The binder covers a face of the target built from β-strands and the loops around them, where isoleucine, tryptophan and tyrosine side chains lie among charged and polar groups. The target is a DUF6984 family protein from Xanthomonas campestris, possibly just one domain of it, and the binder is a 125-residue nanobody. Every statement about binding here comes from a prediction, and the structures are likewise computed rather than measured.

Target sequence: MNMRALYEFEKNLIDRVAESISGEAGVQLRLDARAASAVDCYSDYSKVSFIIDGYERPLYRGQRQFPAEIRAFDSDEEELTLNLYGDSNGRLFELEVIRWGGGQVISPRWDSLSIF

Starting nanobody: EVQLVESGGGLVQPGGSLRLSCAASGFTFSDGSMAWFRQAPGKEREGVSGIRLDSGITYYADSVKGRFTISSDNAKNTVYLQMNSLRPEDTAVYYCARNDPTQGISINAQHMDYWGKGTLVTVSS

Structure prediction before any mutation:
Amino acid sequence: MNMRALYEFEKNLIDRVAESISGEAGVQLRLDARAASAVDCYSDYSKVSFIIDGYERPLYRGQRQFPAEIRAFDSDEEELTLNLYGDSNGRLFELEVIRWGGGQVISPRWDSLSIF
Amino acid sequence: EVQLVESGGGLVQPGGSLRLSCAASGFTFSDGSMAWFRQAPGKEREGVSGIRLDSGITYYADSVKGRFTISSDNAKNTVYLQMNSLRPEDTAVYYCARNDPTQGISINAQHMDYWGKGTLVTVSS
């Protein structure tokens, strides 16, 4: 398992999602991002798991999508949906990138990112 | 042994409706995710809709939002795709698929461990 620092586009994405969340949940998400490392789960950018320094993650009991619709386009203009998940405690857990046109994620155009 | 069997395909006029079923066996239906994909002649297989079995959260490609509804009936080990307001461009072989939850939950095609054989939907005037 190779941990890495978050990329700048990951930090920006999480921060923008956190801005859309009222109250303590948004604050916690920002704190989690500052303390997180990432693990790339596949060779394409289709799933990233997060590890939060100092947080002992409980046994898996499901995950909840943070309340944001995230869209982007891949380098070949195929539609991407991004889902940011928290664990059962609402702590930063996973980013999933869905490529609706099939095949592996190629190279997302991060300047095309839209968050609703 | 995991098995996925699609049914409910057929010929329908534009504007019509069909309900696809995916009968599943050989795993605990309360975990993981399942999804519908489709492949039209001469095109790559594309994602249509997905559902997380543990939470019921659903996902849709933009091209089908508002027209298609995915659902599950855990007691019957079955996932459904209700397709309304069908268009000729919805013509395709429709496949259901399941990811093995041991690696987490995903609705991406490349993460699917099991695939059905497909059911043909033809939307033709």

Numbering runs sequentially along each chain, without an antibody scheme. The starting nanobody reaches the target through CDR2, CDR3 and its framework, where Gly47 and Ala61 meet target Trp100 and Asp62 forms a salt bridge with target Arg71. Each step mutates the best design so far and is compared with it.

## Step 1: D54G and Y59L

Both mutations are in CDR2. Asp54 only grazes target Tyr60, while Tyr59 lies against target Asn83 and Trp100 and hydrogen bonds to Tyr85. Predicted affinity is much lower, and the pair is dropped. The model cannot place the variant reliably. Losing the tyrosine ring is a plausible cause, although a glycine could also loosen the loop.

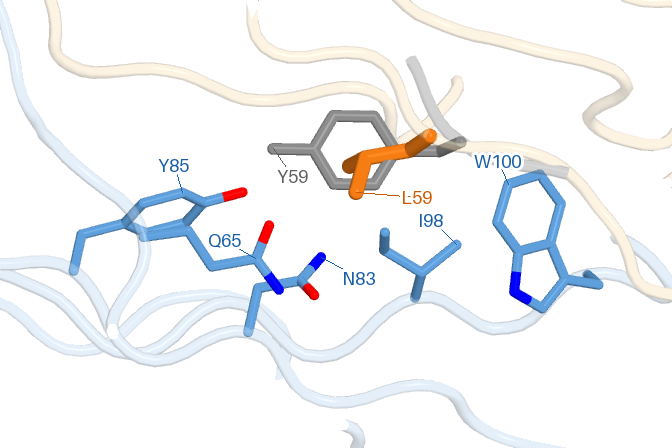
Y59L near target Asn83, Tyr85 and Trp100, with the old side chain gray, the new one orange and target residues blue. Throughout, dashed lines are the polar contacts of just the one model drawn; the text goes by what most predictions agree on, which may be fewer bonds.

## Step 2: R52V

Arg52 in CDR2 hydrogen bonds to target Gln63 and rests against both it and Tyr85. With valine, predicted affinity is about the same, so the starting design stays. Val52 makes no lasting contact, but binder Asp54 gains a salt bridge to target Arg64, and Tyr59 switches its hydrogen bond from target Tyr85 to Gln65. Such adjustments may offset the missing arginine.

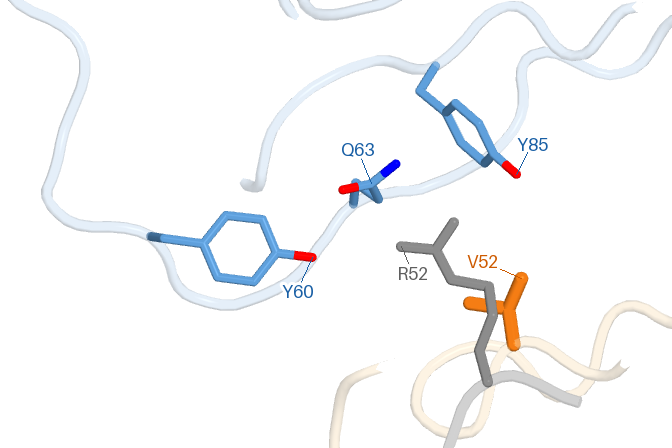
R52V beside target Tyr60, Gln63 and Tyr85.

## Step 3: N108R

Asn108 in CDR3 hydrogen bonds to the target backbone at Val97 and Arg99 and touches Ile98. Arginine gives far lower predicted affinity and is rejected. No dependable binding pose emerges. A short amide can both donate and accept hydrogen bonds along a strand, and the long arginine probably cannot reproduce that geometry.

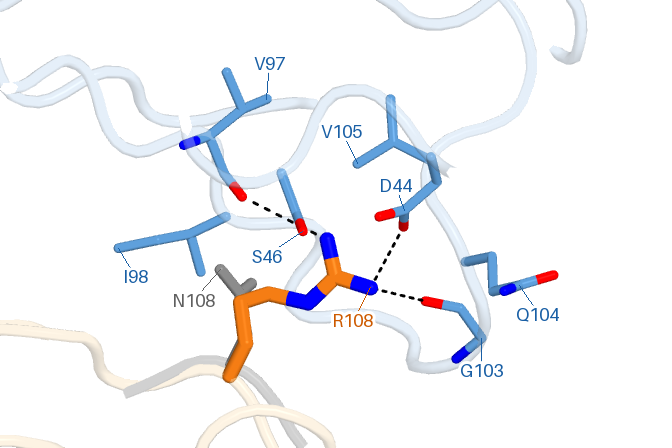
N108R with target Asp44, Ser46, Val97 and Ile98.

## Step 4: G104M and N108R

In CDR3, Gly104 brushes target Lys47, and Asn108 holds the target backbone on either side of Ile98. Predicted affinity falls sharply, and neither mutation is kept. The binder's placement is uncertain. Since N108R does this alone, the result says little about methionine at 104.

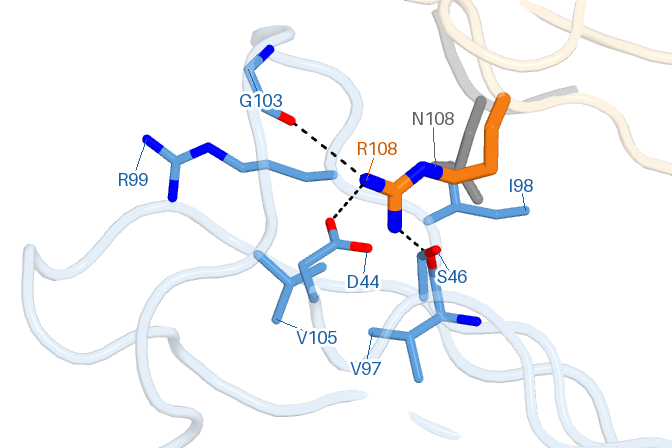
N108R among target Ser46, Val97, Ile98 and Arg99.

## Step 5: R52W and H111Y

Arg52 contacts target Gln63 and Tyr85, while His111 in CDR3 leans on target Tyr42. The double mutant has much lower predicted affinity and is discarded. There is no trustworthy complex to inspect. Either bulky ring might crowd the interface, but their effects cannot be separated.

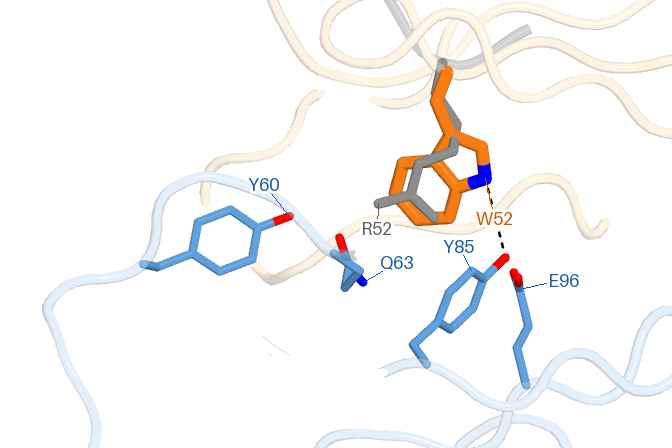
R52W near target Tyr60, Gln63, Tyr85 and Glu96.

## Step 6: I107R

Ile107 in CDR3 makes a hydrophobic contact with target Ile98. Predicted affinity is far lower with arginine, so isoleucine stays. The model finds no convincing arrangement, plausibly because a charged group is costly to bury against a nonpolar side chain.

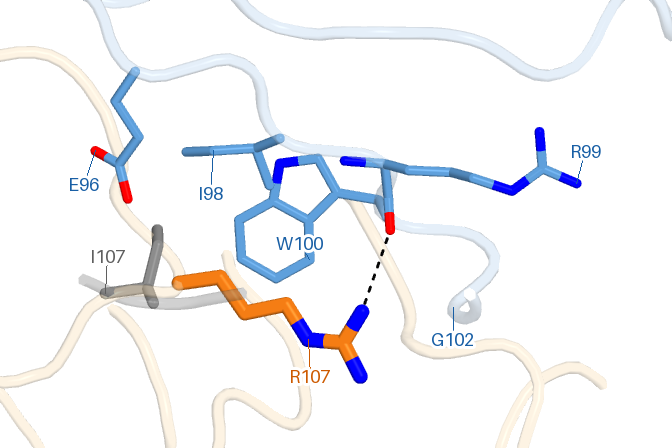
I107R beside target Glu96, Ile98 and Trp100.

## Step 7: S55N and S106D

Ser55 in CDR2 has no consistent partner, and Ser106 in CDR3 lightly touches target Lys47 and Glu96. Together the mutations lower predicted affinity greatly and are set aside. The pose is unresolved. Repulsion between the new aspartate and target Glu96 is a reasonable guess, though S55N may contribute.

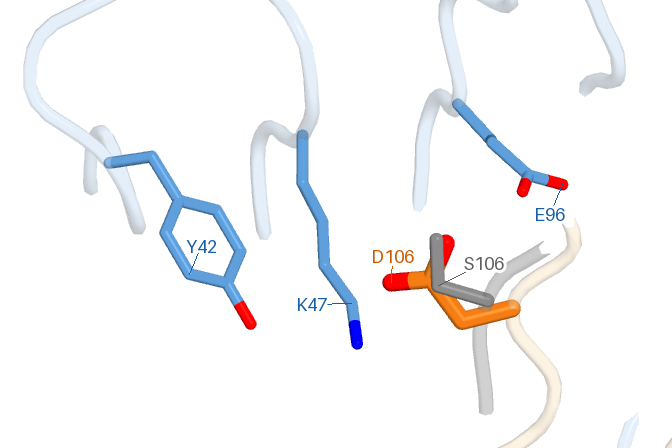
S106D with target Tyr42, Lys47 and Glu96.

## Step 8: R52M

Methionine replaces the arginine that contacts target Gln63 and Tyr85. Predicted affinity is essentially unchanged, and the mutation is not adopted. Met52 still touches target Tyr85, binder Pro101 meets target Tyr60, and Tyr59 again moves its hydrogen bond to target Gln65. As in step 2, the positive charge at 52 looks dispensable.

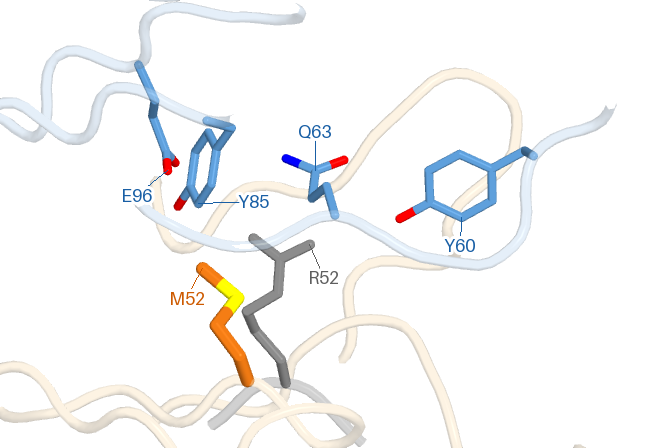
R52M near target Tyr60, Gln63 and Tyr85.

## Step 9: G104Q

Gly104, in marginal contact with target Lys47, receives a long polar side chain. Predicted affinity is lower, so glycine remains. Gln104 rests against that lysine, while binder Arg52 loses its hydrogen bond to target Gln63. Steps 2 and 8 tolerate losing that bond, so the contacts do not explain the decline well. Glutamine may simply be too large here.

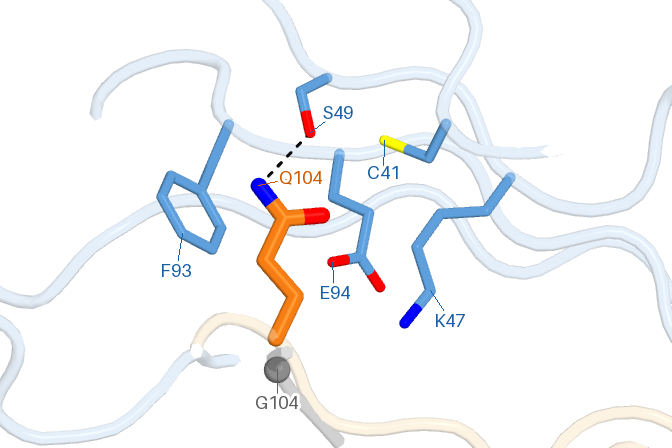
G104Q among target Lys47, Phe93 and Glu94.

## Step 10: N108I

Asn108, bonded to the backbone of target Val97 and Arg99, becomes a branched hydrophobic residue. The result is a steep drop in predicted affinity, and the mutation is rejected. No reliable pose is found. Isoleucine's side chain cannot hydrogen bond, and being near target Ile98 apparently does not compensate.

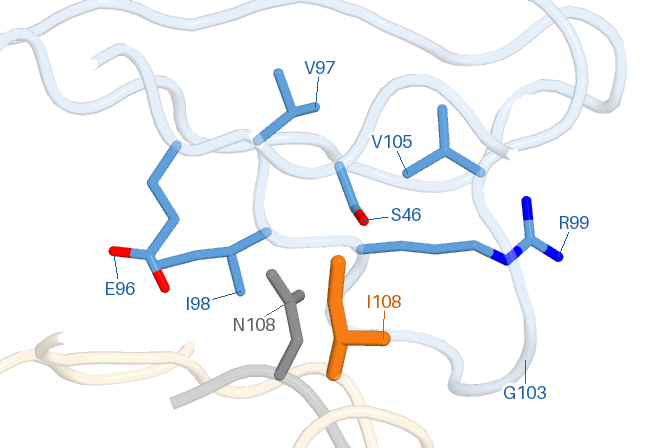
N108I overlaid on the earlier design's pose, with target Val97, Ile98 and Arg99.

## Step 11: I107E and N108T

These CDR3 neighbors both touch target Ile98, and Asn108 also bonds to the backbone flanking it. Predicted affinity is much lower, so both are left as they were. The variant has no well-defined placement. Glutamate would bring charge to a nonpolar contact near target Glu96, and threonine lacks the amide, so either could be responsible.

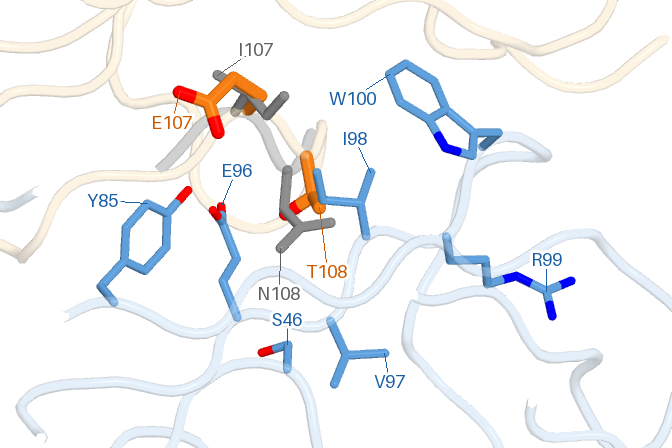
I107E and N108T overlaid on the earlier design's pose, with target Glu96, Val97, Ile98 and Arg99.

## Step 12: Y59F and I107R

Tyr59 contacts target Asn83 and Trp100 and hydrogen bonds to Tyr85, while Ile107 sits on target Ile98. This pair comes out far lower in predicted affinity and is dropped. The model settles on no credible complex. I107R is enough to cause that, leaving the value of the tyrosine hydroxyl unknown.

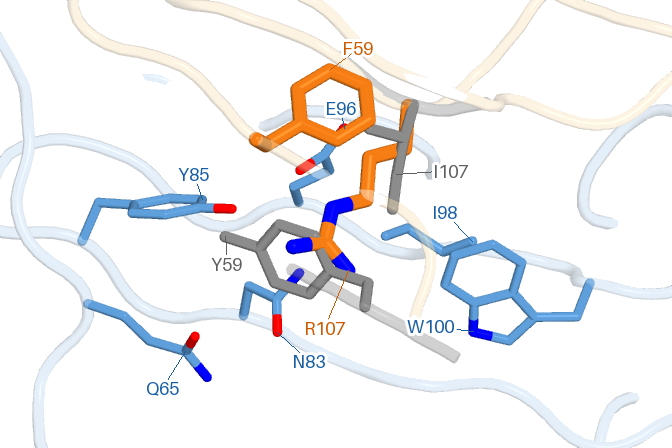
Y59F and I107R near target Asn83, Tyr85, Ile98 and Trp100.

## Step 13: M34T and R52N

Met34 in CDR1 has no regular target contact, whereas Arg52 engages target Gln63 and Tyr85. Predicted affinity is higher, and this becomes the best design so far.

Thr34 also lacks a steady partner, and Asn52 only skims target Gln63. Elsewhere, binder Ile105 settles against that glutamine, Tyr59 trades its hydrogen bond from target Tyr85 to Gln65, and Asn108 gains a bond to target Glu96 while losing the one to Arg99. A smaller residue at 52 may let the loops reseat, or Thr34 may shift them from beneath. Neither mutation is tested alone.

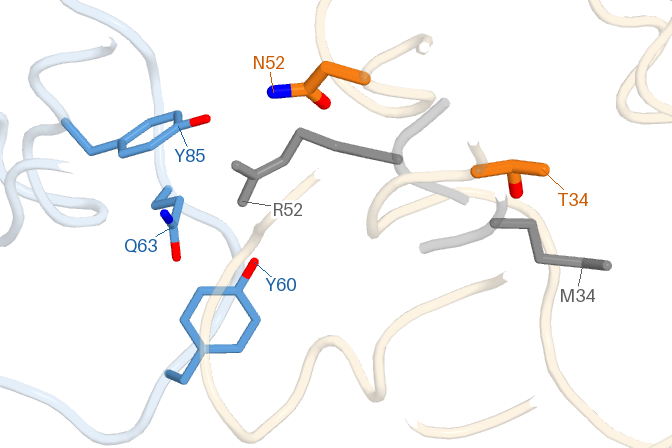
R52N and M34T, with target Tyr60, Gln63 and Tyr85.

## Step 14: N108M

Asn108 now hydrogen bonds to target Glu96 and the backbone of Val97, and touches Ile98. Methionine makes predicted affinity much lower and is not retained. The binder adopts a different pose, with Met108 against target Glu24, Ala25 and Gln28. This suggests that the asparagine's polar contacts help specify the original site.

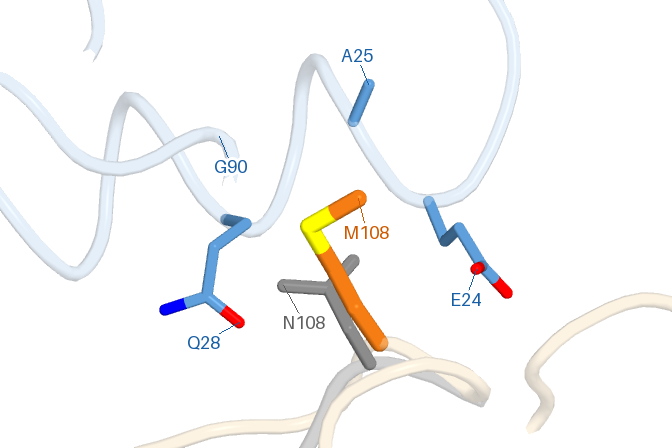
N108M with the old binder overlaid on the new pose, beside target Glu24, Ala25 and Gln28.

## Step 15: G104S

In the current design, Gly104 has only glancing contact with target Gln63 and Glu94. Serine raises predicted affinity and is carried forward with M34T and R52N. Ser104 hydrogen bonds to target Lys47 and Glu94 and nestles against Phe93. Its small hydroxyl group seems to reach both charged partners in a space that suits the longer glutamine poorly, though that mutation is tested in an earlier design.

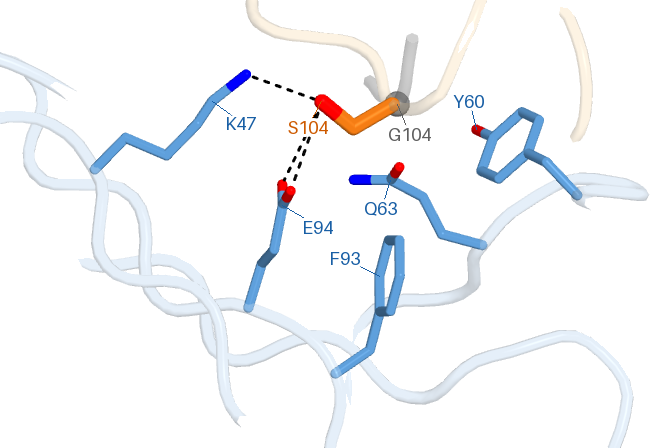
G104S among target Lys47, Phe93 and Glu94.

## Step 16: N108G

This mutation removes the side chain with which Asn108 engages target Glu96, Val97 and Ile98. Predicted affinity is far lower, so asparagine stays. Gly108 keeps only a backbone hydrogen bond to target Glu96. Binder Ser104, Ile105 and His111 also lose bonds to target Glu94, Gln63 and Ser46, respectively. Glycine cannot be too bulky, so the missing amide is the likeliest common explanation for the losses at 108.

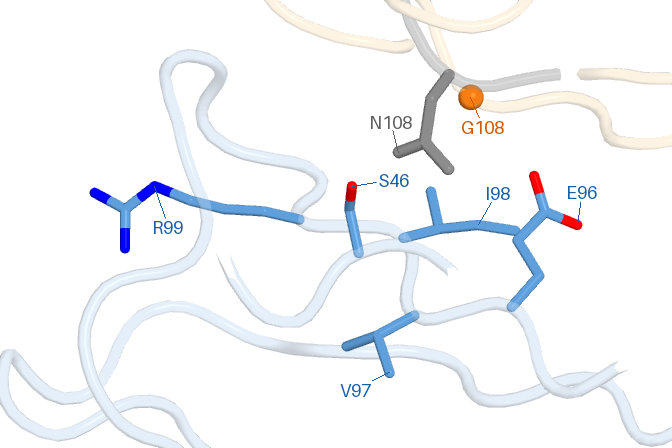
N108G beside target Glu96, Val97 and Ile98.

## Step 17: N52S and T102S

Asn52 makes faint contact with target Gln63 and Tyr85, as Thr102 in CDR3 does with target Tyr60. Predicted affinity holds about level, and the best design so far is unchanged. Ser52 has no persistent contact, and Ser102 still grazes the same tyrosine. Both positions appear peripheral enough to accept these modest changes.

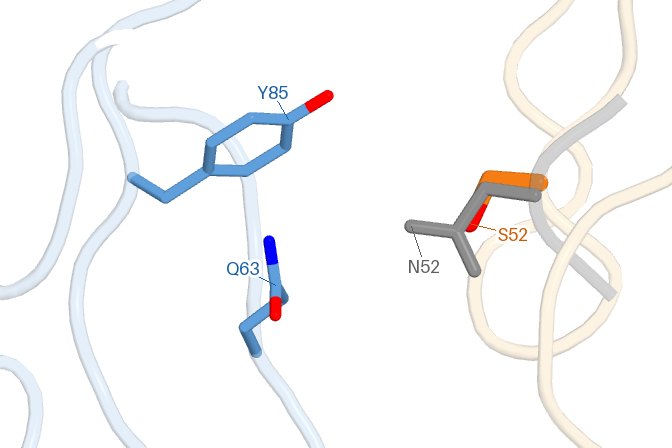
N52S near target Gln63 and Tyr85.

## Step 18: I107F

Ile107 lies against target Ile98, and its backbone hydrogen bonds to target Glu96. With phenylalanine, predicted affinity is much higher, and the mutation is kept.

Phe107 preserves both contacts. Binder Asn52 and Asn108 gain hydrogen bonds to the target backbone at Gln63 and Arg99, respectively, and the Ile105 backbone gains one to target Lys47. Meanwhile, Asn108 loses its backbone bond to target Glu96, and Gln110 loses its bonds to target Asp44 and Ser46. The larger ring probably fills the nonpolar space more completely, although the residue's unchanged partners do not by themselves explain so large a gain.

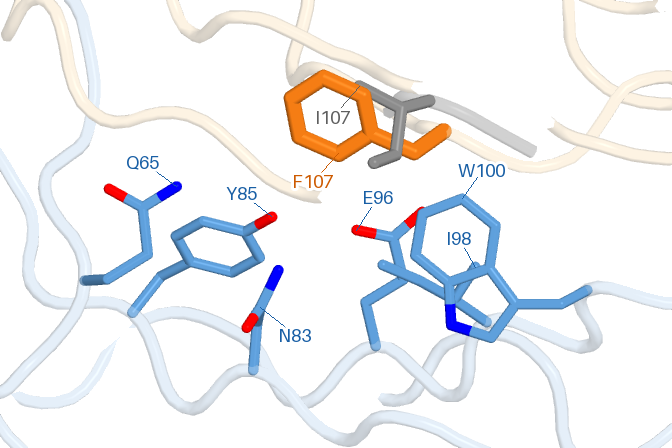
I107F among target Tyr85, Glu96, Ile98 and Trp100.

## The resulting design

The best design overall carries M34T, R52N, G104S and I107F, and its predicted affinity is much higher than that of the starting nanobody. Its interface is modelled with confidence, but real binding is untested.

Final nanobody: EVQLVESGGGLVQPGGSLRLSCAASGFTFSDGSTAWFRQAPGKEREGVSGINLDSGITYYADSVKGRFTISSDNAKNTVYLQMNSLRPEDTAVYYCARNDPTQSISFNAQHMDYWGKGTLVTVSS

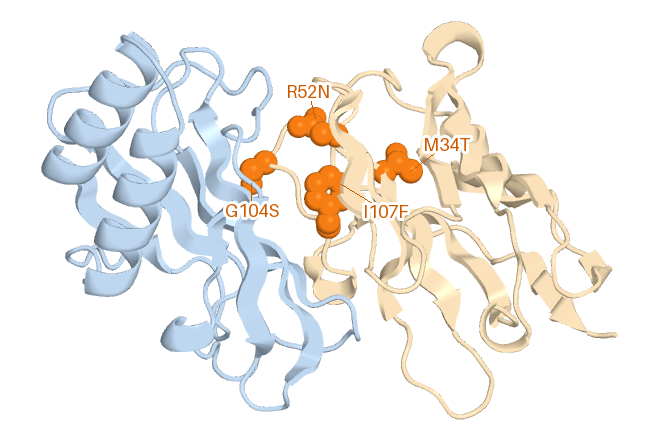
The whole final complex, with the target pale blue, the binder pale orange and side chains that differ from the start as orange spheres.

The predictions favor a binder whose CDR3 follows the target strand from Glu96 to Arg99. That means asparagine at binder position 108 to hydrogen bond with the strand's backbone, a hydrophobic residue at 107 (preferably phenylalanine) against target Ile98, and a small serine at 104 to reach target Lys47 and Glu94. Binder Gly47, Tyr59 and Ala61 contact target Trp100 in both the starting and final models, though no single mutation tests their importance. Binder position 52 is more permissive and needs no positive charge.

The predictions argue against any of the tested replacements for Asn108, arginine at 107 and glutamine at 104. Glutamate at 107, aspartate at 106, leucine at 59 and bulkier rings at 52 or 111 also deserve caution, though each appears only alongside another mutation.